Fitting a minibinder to a TNase-like protein from Burkholderiales

The target, a TNase-like domain-containing protein from Burkholderiales, presents a site where aromatic and aliphatic side chains lie among arginines and an aspartate. Nonpolar groups gain by leaving water, whereas charged and polar groups pay for burial unless they find a partner. A binder has to meet both demands with one surface.

The target sequence, which may be one domain of the protein, is: MSGFRWVLWVPVLAGLTGAFAFSGTVTHVTDGDTVWVRPDGSRPVPVRLYGIDAPESCQAGGPEATEALATRVLRREVTVDSSAHDGYGRVVGTVWLRGEDIGAWLVAQGHAWSPGYRRANGPYADEERLARTRHRGLFAAPAIEPRQFRRDHGPCPRPPGKRQPATGR

The starting design, an 87-residue minibinder, is: MASLAGLSPKEQREELLRQLPELLRAIIATFEALGAEEEQRRFVAEHPEAFEEDQPDDDAEPDDILMGMIFIQKKFREVLRELEARR

In silico complex, binder last:
């Protein structure tokens, strides 16, 4: 009975198969965990790198993370495995450059954390352990995680000429 | 997963919390349909917070819940690929 696949029609598979992959060129790096990717013939879309949390652009380590990501992917063709959209219309997904998971690379270099969900380890816990053992980047000294920084300081100020005023923190 | 665009942060949290039990129930039902009880027990043991009755993490932001749901989905896809490879 090798061809009978009724279980593949379960709503879980329909929900999981809602994921979408696309390729495009990185046209802008917003910060250490957000890039803009232009699919061929389309407008650039914002992509939030799944499973990592980089320092905010105005947080210590933020400019370094942004520069590392930009040096790695800017103007390069990447593949995005989209997993969801957030409430701001960003694609949340994994970014691949020539078969390398860029989120994993950022964590391994000490440019981002991979926070878990409750008690579960984050998806790049091994890369984070490597970076801690090697005292790389953010893990060379005590650092404030971005979630705490956002609570204490609010959003970073936007550069002049961009949309929307700051919220005043 | 469904798009959350256009929802307030409170609405996003509510929608994600509504979707999470449905996702988990469907994952369990798929293991049962495949007769993969050992794999089911292992999967649940690796993701204990996802399957607990204690529902709201009052501190959980929508992004945290979404990242956890994506993580669980990715792990389940890995298990499905392994099961398919054994056929």
């Amino acid at each position: 009975m090798s061809g009978f696949r009724w279980v593949l029609w379960v709503p879980v598979l329909a929900g999981l198969t809602g994921a979408f992959a696309f390729s495009g060129t990185v046209t802008h790096v917003t910060d250490g965990d957000t890039v803009w990717v232009r699919p061929d013939g389309s407008r650039p879309v914002p992509v939030r790198l799944y499973g990592i949390d980089a320092p905010e652009s105005c947080q210590a380590g933020g400019p370094e993370a942004t520069e590392a990501l930009a040096t790695r992917v800017l103007r390069r063709e990447v593949t995005v495995d989209s997993s969801a959209h957030d409430g701001y219309g960003r694609v949340v997904g994994t970014v691949w450059l020539r078969g390398e998971d860029i989120g994993a690379w950022l964590v391994a270099q000490g440019h981002a954390w991979s926070p878990g969900y409750r008690r579960a380890n984050g998806p790049y816990a091994d890369e984070e352990r490597l970076a801690r053992t090697r005292h790389r980047g953010l893990f060379a000294a005590p650092a404030i995680e971005p979630r705490q920084f956002r609570r204490d300081h609010g959003p970073c100020p936007r550069p002049p000429g961009k949309r929307q005023p700051a919220t005043g923190r | 997963m469904a798009s959350l665009a256009g929802l307030s942060p409170k609405e996003q949290r509510e929608e994600l919390l509504r979707q999470l039990p449905e996702l988990l129930r469907a994952i369990i039902a798929t293991f049962e349909a495949l007769g993969a009880e050992e794999e089911q027990r292992r999967f649940v043991a690796e993701h204990p917070e996802a399957f607990e009755e204690d529902q709201p993490d009052d501190d959980a932001e929508p992004d945290d819940i979404l990242m956890g749901m994506i993580f669980i989905q990715k792990k389940f896809r890995e298990v499905l690929r392994e099961l398919e490879a054994r056929r």

All structures and binding changes described here are computed by a model that evaluates predicted interfaces, and none is measured. Each variant is made from the reference, the best design up to that point, and is compared with it.

In the starting design, which is the first reference, the binder's third helix lays L66, M67, I70, F71 and K74 against the target around Y50, D86 and V92. The loop before that helix reaches the target's R118 and R119, and the first helix makes scattered nonpolar contacts.

With L34F, predicted affinity is much lower. L34, in the binder's first helix, has no consistent contact with the target, yet the model cannot place the phenylalanine variant with confidence. Contacts do not explain this, although a bulky ring might disturb the binder's own packing.

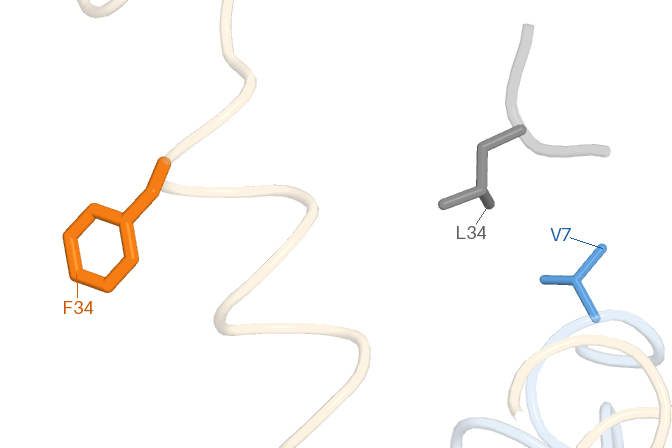
L34F near target V7, overlaid on the reference pose, with the old side chain in gray, the new one in orange and target residues in blue. In every panel, a dashed line is a polar contact in that particular model; the discussion ignores those that don't recur across predictions.

I70N gives a much lower predicted affinity. In the third helix, the binder's I70 rests against target Y50, S83, A84 and V92, a largely nonpolar patch. The asparagine variant has no reliable docking, plausibly because an amide is costly to bury there and cannot reproduce the isoleucine's shape.

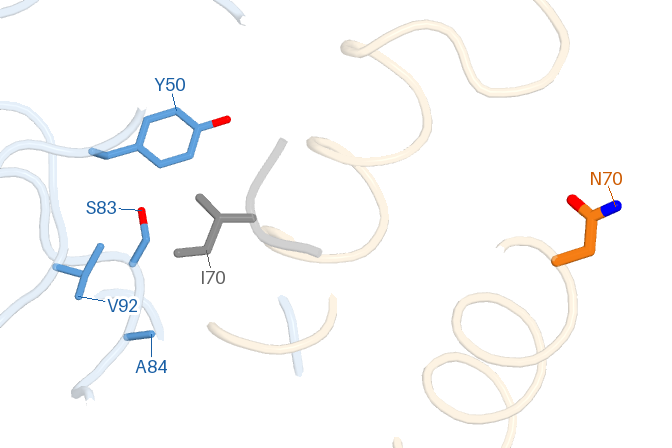
I70N overlaid on the reference pose, with target Y50, S83, A84 and V92.

For I70S, predicted affinity is also far lower, and the binding mode is uncertain. Serine is small as well as polar, so it would leave much of the space between target Y50 and V92 unfilled.

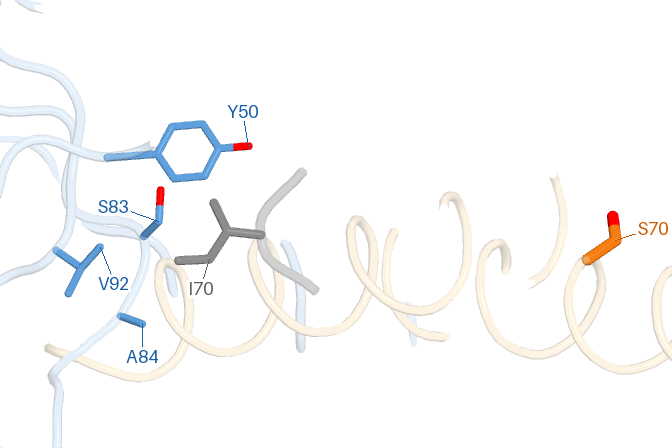
I70S beside target Y50, S83, A84 and V92, superimposed on the reference pose.

The edit L66D leaves predicted affinity much lower. The binder's L66, one helical turn before I70, lies against target D86. Aspartate would bring a negative charge up to another while removing a hydrocarbon contact, and either could account for the lack of a dependable pose.

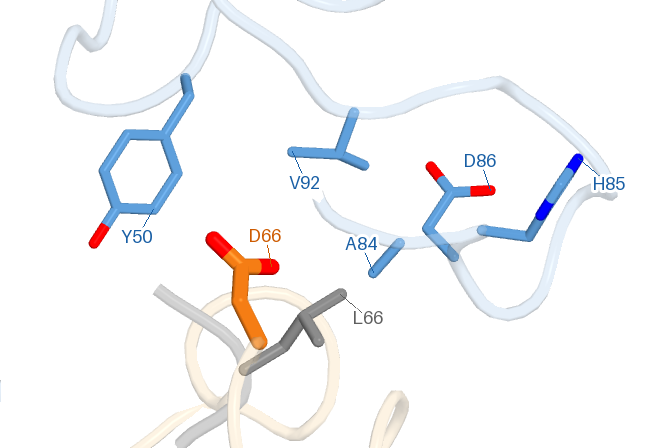
L66D with target Y50, A84, H85, D86 and V92.

Predicted affinity is far lower with L66M too, and the complex again cannot be modelled confidently. Methionine is nonpolar and close to leucine in size, so charge repulsion cannot be the whole explanation at this position. The contact with target D86 may depend on leucine's compact, forked shape.

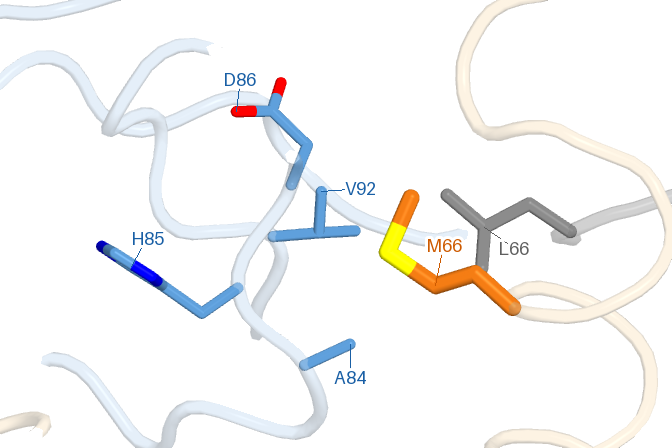
L66M with target A84, H85, D86 and V92.

M67L yields a much lower predicted affinity. From the third helix, the binder's M67 extends to target R48, Y50 and V92, whereas the leucine variant finds no well-defined placement. Leucine is shorter and branched, which suggests that this spot needs a slender chain able to bend between its neighbors.

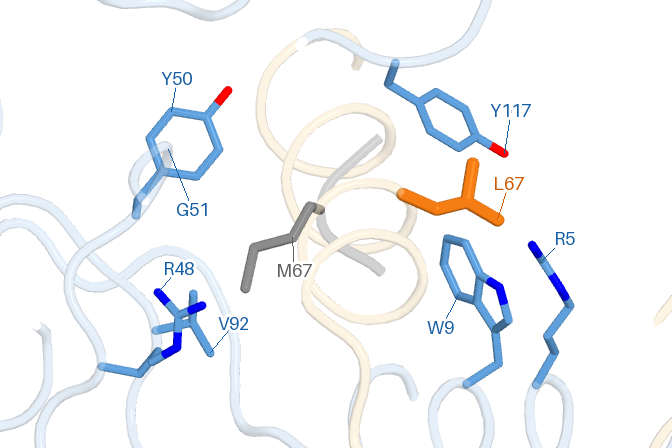
L67 replacing M67, with target R5, W9, R48, Y50, G51, V92 and Y117.

When the edit is I70Y, predicted affinity is far lower. Tyrosine offers plenty of nonpolar surface, but no trustworthy pose replaces the isoleucine's fit against target Y50, S83, A84 and V92. The long, flat ring probably needs more room than this patch allows.

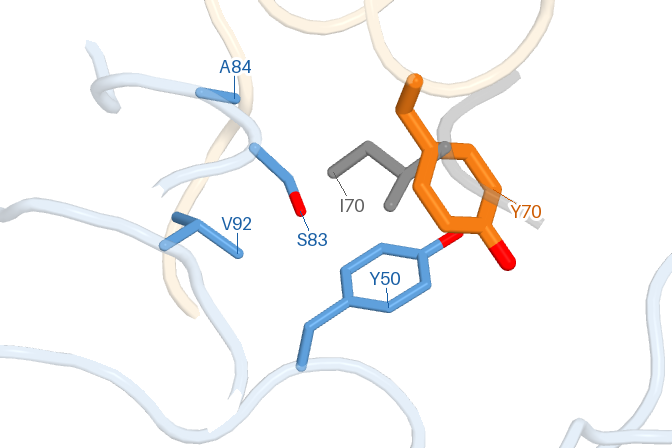
I70Y with target Y50, S83, A84 and V92.

I70V likewise has a much lower predicted affinity and an uncertain pose. Valine keeps isoleucine's branching and nonpolar character and is only one methylene smaller. Taken with the other edits here, this suggests that the patch around target V92 selects for a precise size and shape.

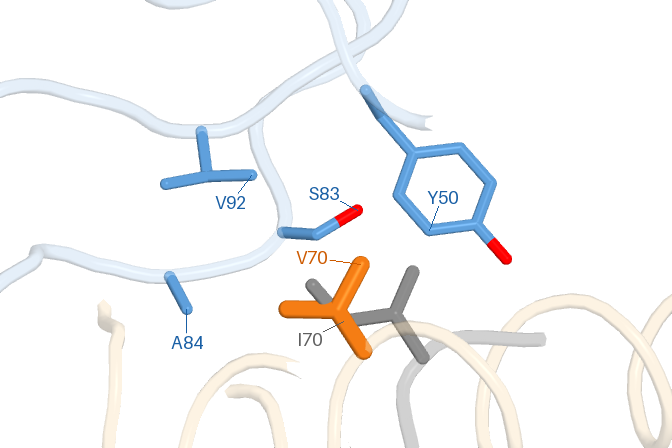
I70V with target Y50, S83, A84 and V92.

With D59W, predicted affinity is far lower. D59 sits in the binder's loop with no lasting target contact, and the tryptophan variant does not dock convincingly. The contacts give no explanation, but exchanging a carboxylate for a large ring could reshape the loop or weaken its attraction to nearby target arginines.

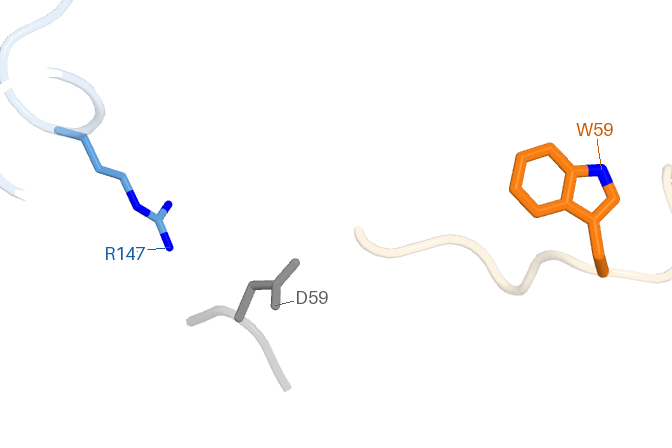
D59W near target R147, overlaid on the reference pose.

Q55P gives a higher predicted affinity. In the same loop, Q55 only grazes target R118, while P55 hydrogen-bonds to it through the binder's backbone. Elsewhere in the loop, the backbone of D54 also bonds to R118, E49 meets target A120, and D59 forms a salt bridge with target R151. Proline restricts backbone rotation, so it may hold the loop in a shape that presents its oxygens to the arginines. This variant becomes the reference.

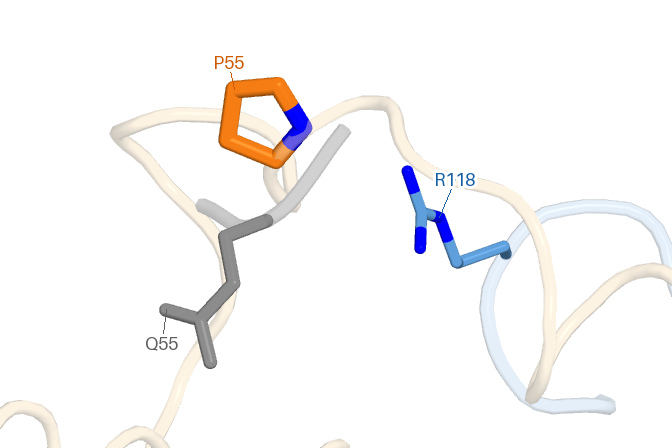
Q55P with target R118.

Predicted affinity is lower with E61D. In the reference, the binder's loop residue E61 forms a salt bridge with target R150, which aspartate hardly reaches. The charge is the same, so the shorter side chain is the likely cause. The binder's F71 also loses its contact with target P123, while its L23 gains one with target L13. The reference keeps E61.

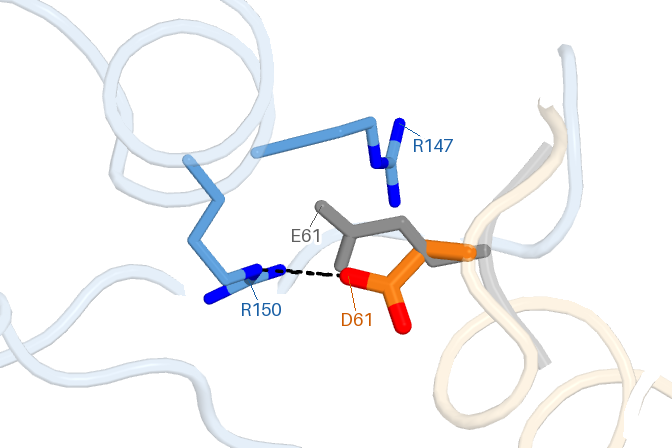
E61D with target R147 and R150.

L66T makes predicted affinity much lower. The leucine's contact with target D86 gives way to a complex the model cannot settle. Threonine is shorter, polar and branched close to the backbone, which suits a helix poorly. Like aspartate and methionine, it lacks the leucine shape that this position appears to need.

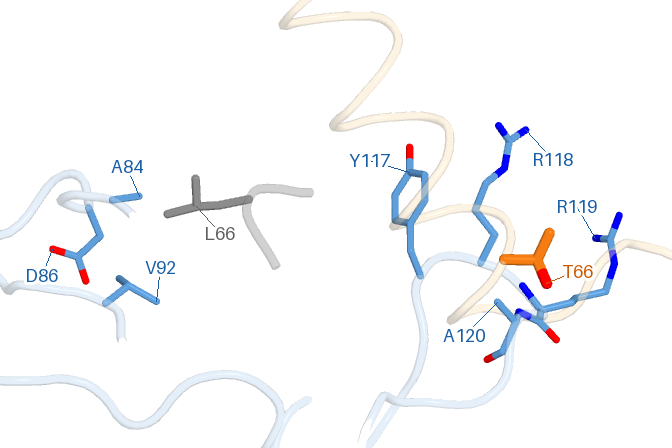
L66T superimposed on the reference pose, with target A84, D86, V92, Y117, R118, R119 and A120.

For M67Q, predicted affinity is higher. Glutamine gives up methionine's contacts with target R48 and V92, but stays against Y50 and hydrogen-bonds to the backbone of target G51. Unlike leucine, it keeps a long, slender stem, and its polar tip finds a partner that probably offsets the cost of leaving water. In addition, the binder's D63 switches its salt bridge from target R90 to R48, and its Q19 gains both a contact with target A14 and a hydrogen bond to that residue's backbone. The reference now carries Q55P/M67Q.

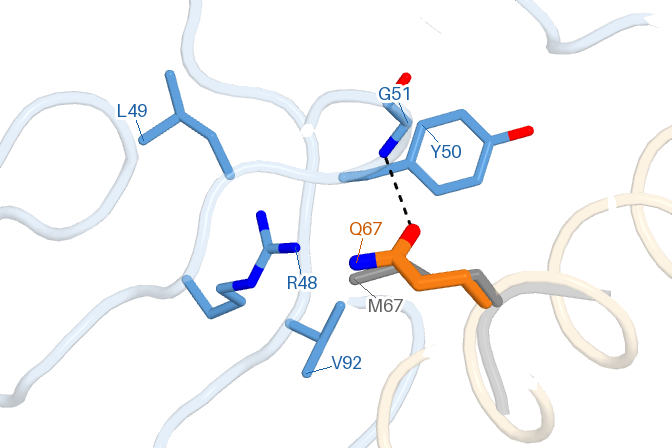
M67Q with target R48, L49, Y50, G51 and V92.

A50F results in a higher predicted affinity. The binder's A50, in the loop, makes no regular contact, whereas phenylalanine lies against target Y117. The ring presumably covers aromatic surface that a methyl group cannot reach. The binder's E49 now meets Y117 as well, and its L80 meets target W6. The reference becomes Q55P/M67Q/A50F.

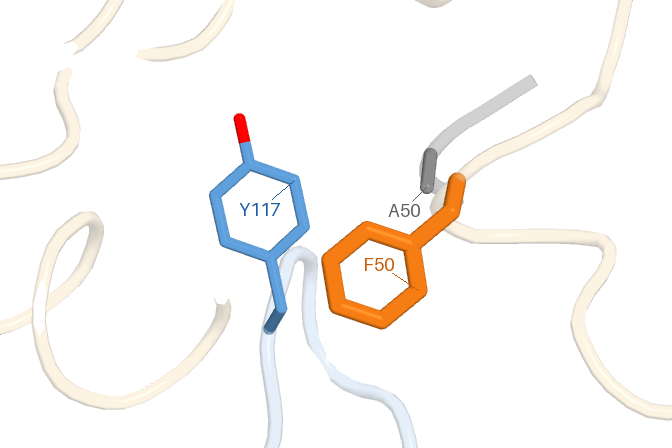
Binder edit A50F with target Y117.

With R77L, predicted affinity is essentially unchanged. In the third helix, R77 rests against target W6, while leucine lies against target W9 instead, and the binder's I27 and T30 gain a contact and a hydrogen bond, respectively, with W9. One tryptophan contact seems to be traded for another of similar worth, so the added contacts bring no evident benefit. The reference keeps R77.

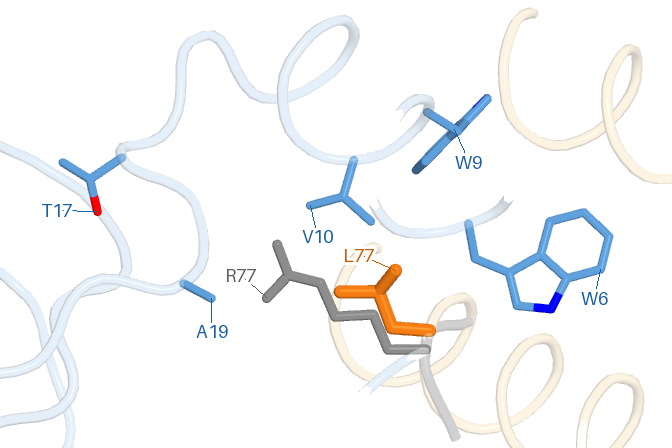
R77L with target W6, W9, V10, T17 and A19.

The best design overall is Q55P/M67Q/A50F, with a confidently modelled interface and a much higher predicted affinity than the starting design. Its sequence is: MASLAGLSPKEQREELLRQLPELLRAIIATFEALGAEEEQRRFVAEHPEFFEEDPPDDDAEPDDILQGMIFIQKKFREVLRELEARR

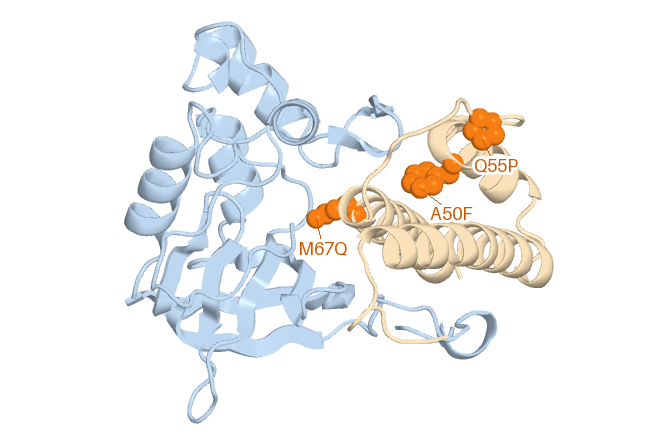
The whole final complex, with the target in pale blue, the binder in pale orange and the side chains that differ from the start as orange spheres.

The predictions favor a closely fitted third helix. Binder position 70 calls for isoleucine against target Y50, S83, A84 and V92, and position 66 for leucine against target G15, A84 and D86. Every replacement tried at these positions has much lower predicted affinity, even the conservative valine and methionine. Position 67 does best with glutamine, which can lie along target Y50 and bond to the backbone of G51; methionine is tolerated there, and leucine is to be avoided.

In the binder's loop, the predictions favor phenylalanine at 50 against target Y117, proline at 55 beside target R118, and acidic side chains that reach the arginines. In the final model, binder D58 pairs with R118, D59 with R147 and R151, and E61 with R150, while at the start of the third helix D63 pairs with R48 and R169, and D64 with R147. Of these acids, only D59 and E61 have been varied, and the results argue against tryptophan at 59 or the shorter aspartate at 61. Position 77 accepts either arginine or leucine beside the target's tryptophans, while position 34 is better left as leucine than enlarged to phenylalanine, even though it makes no persistent contact with the target.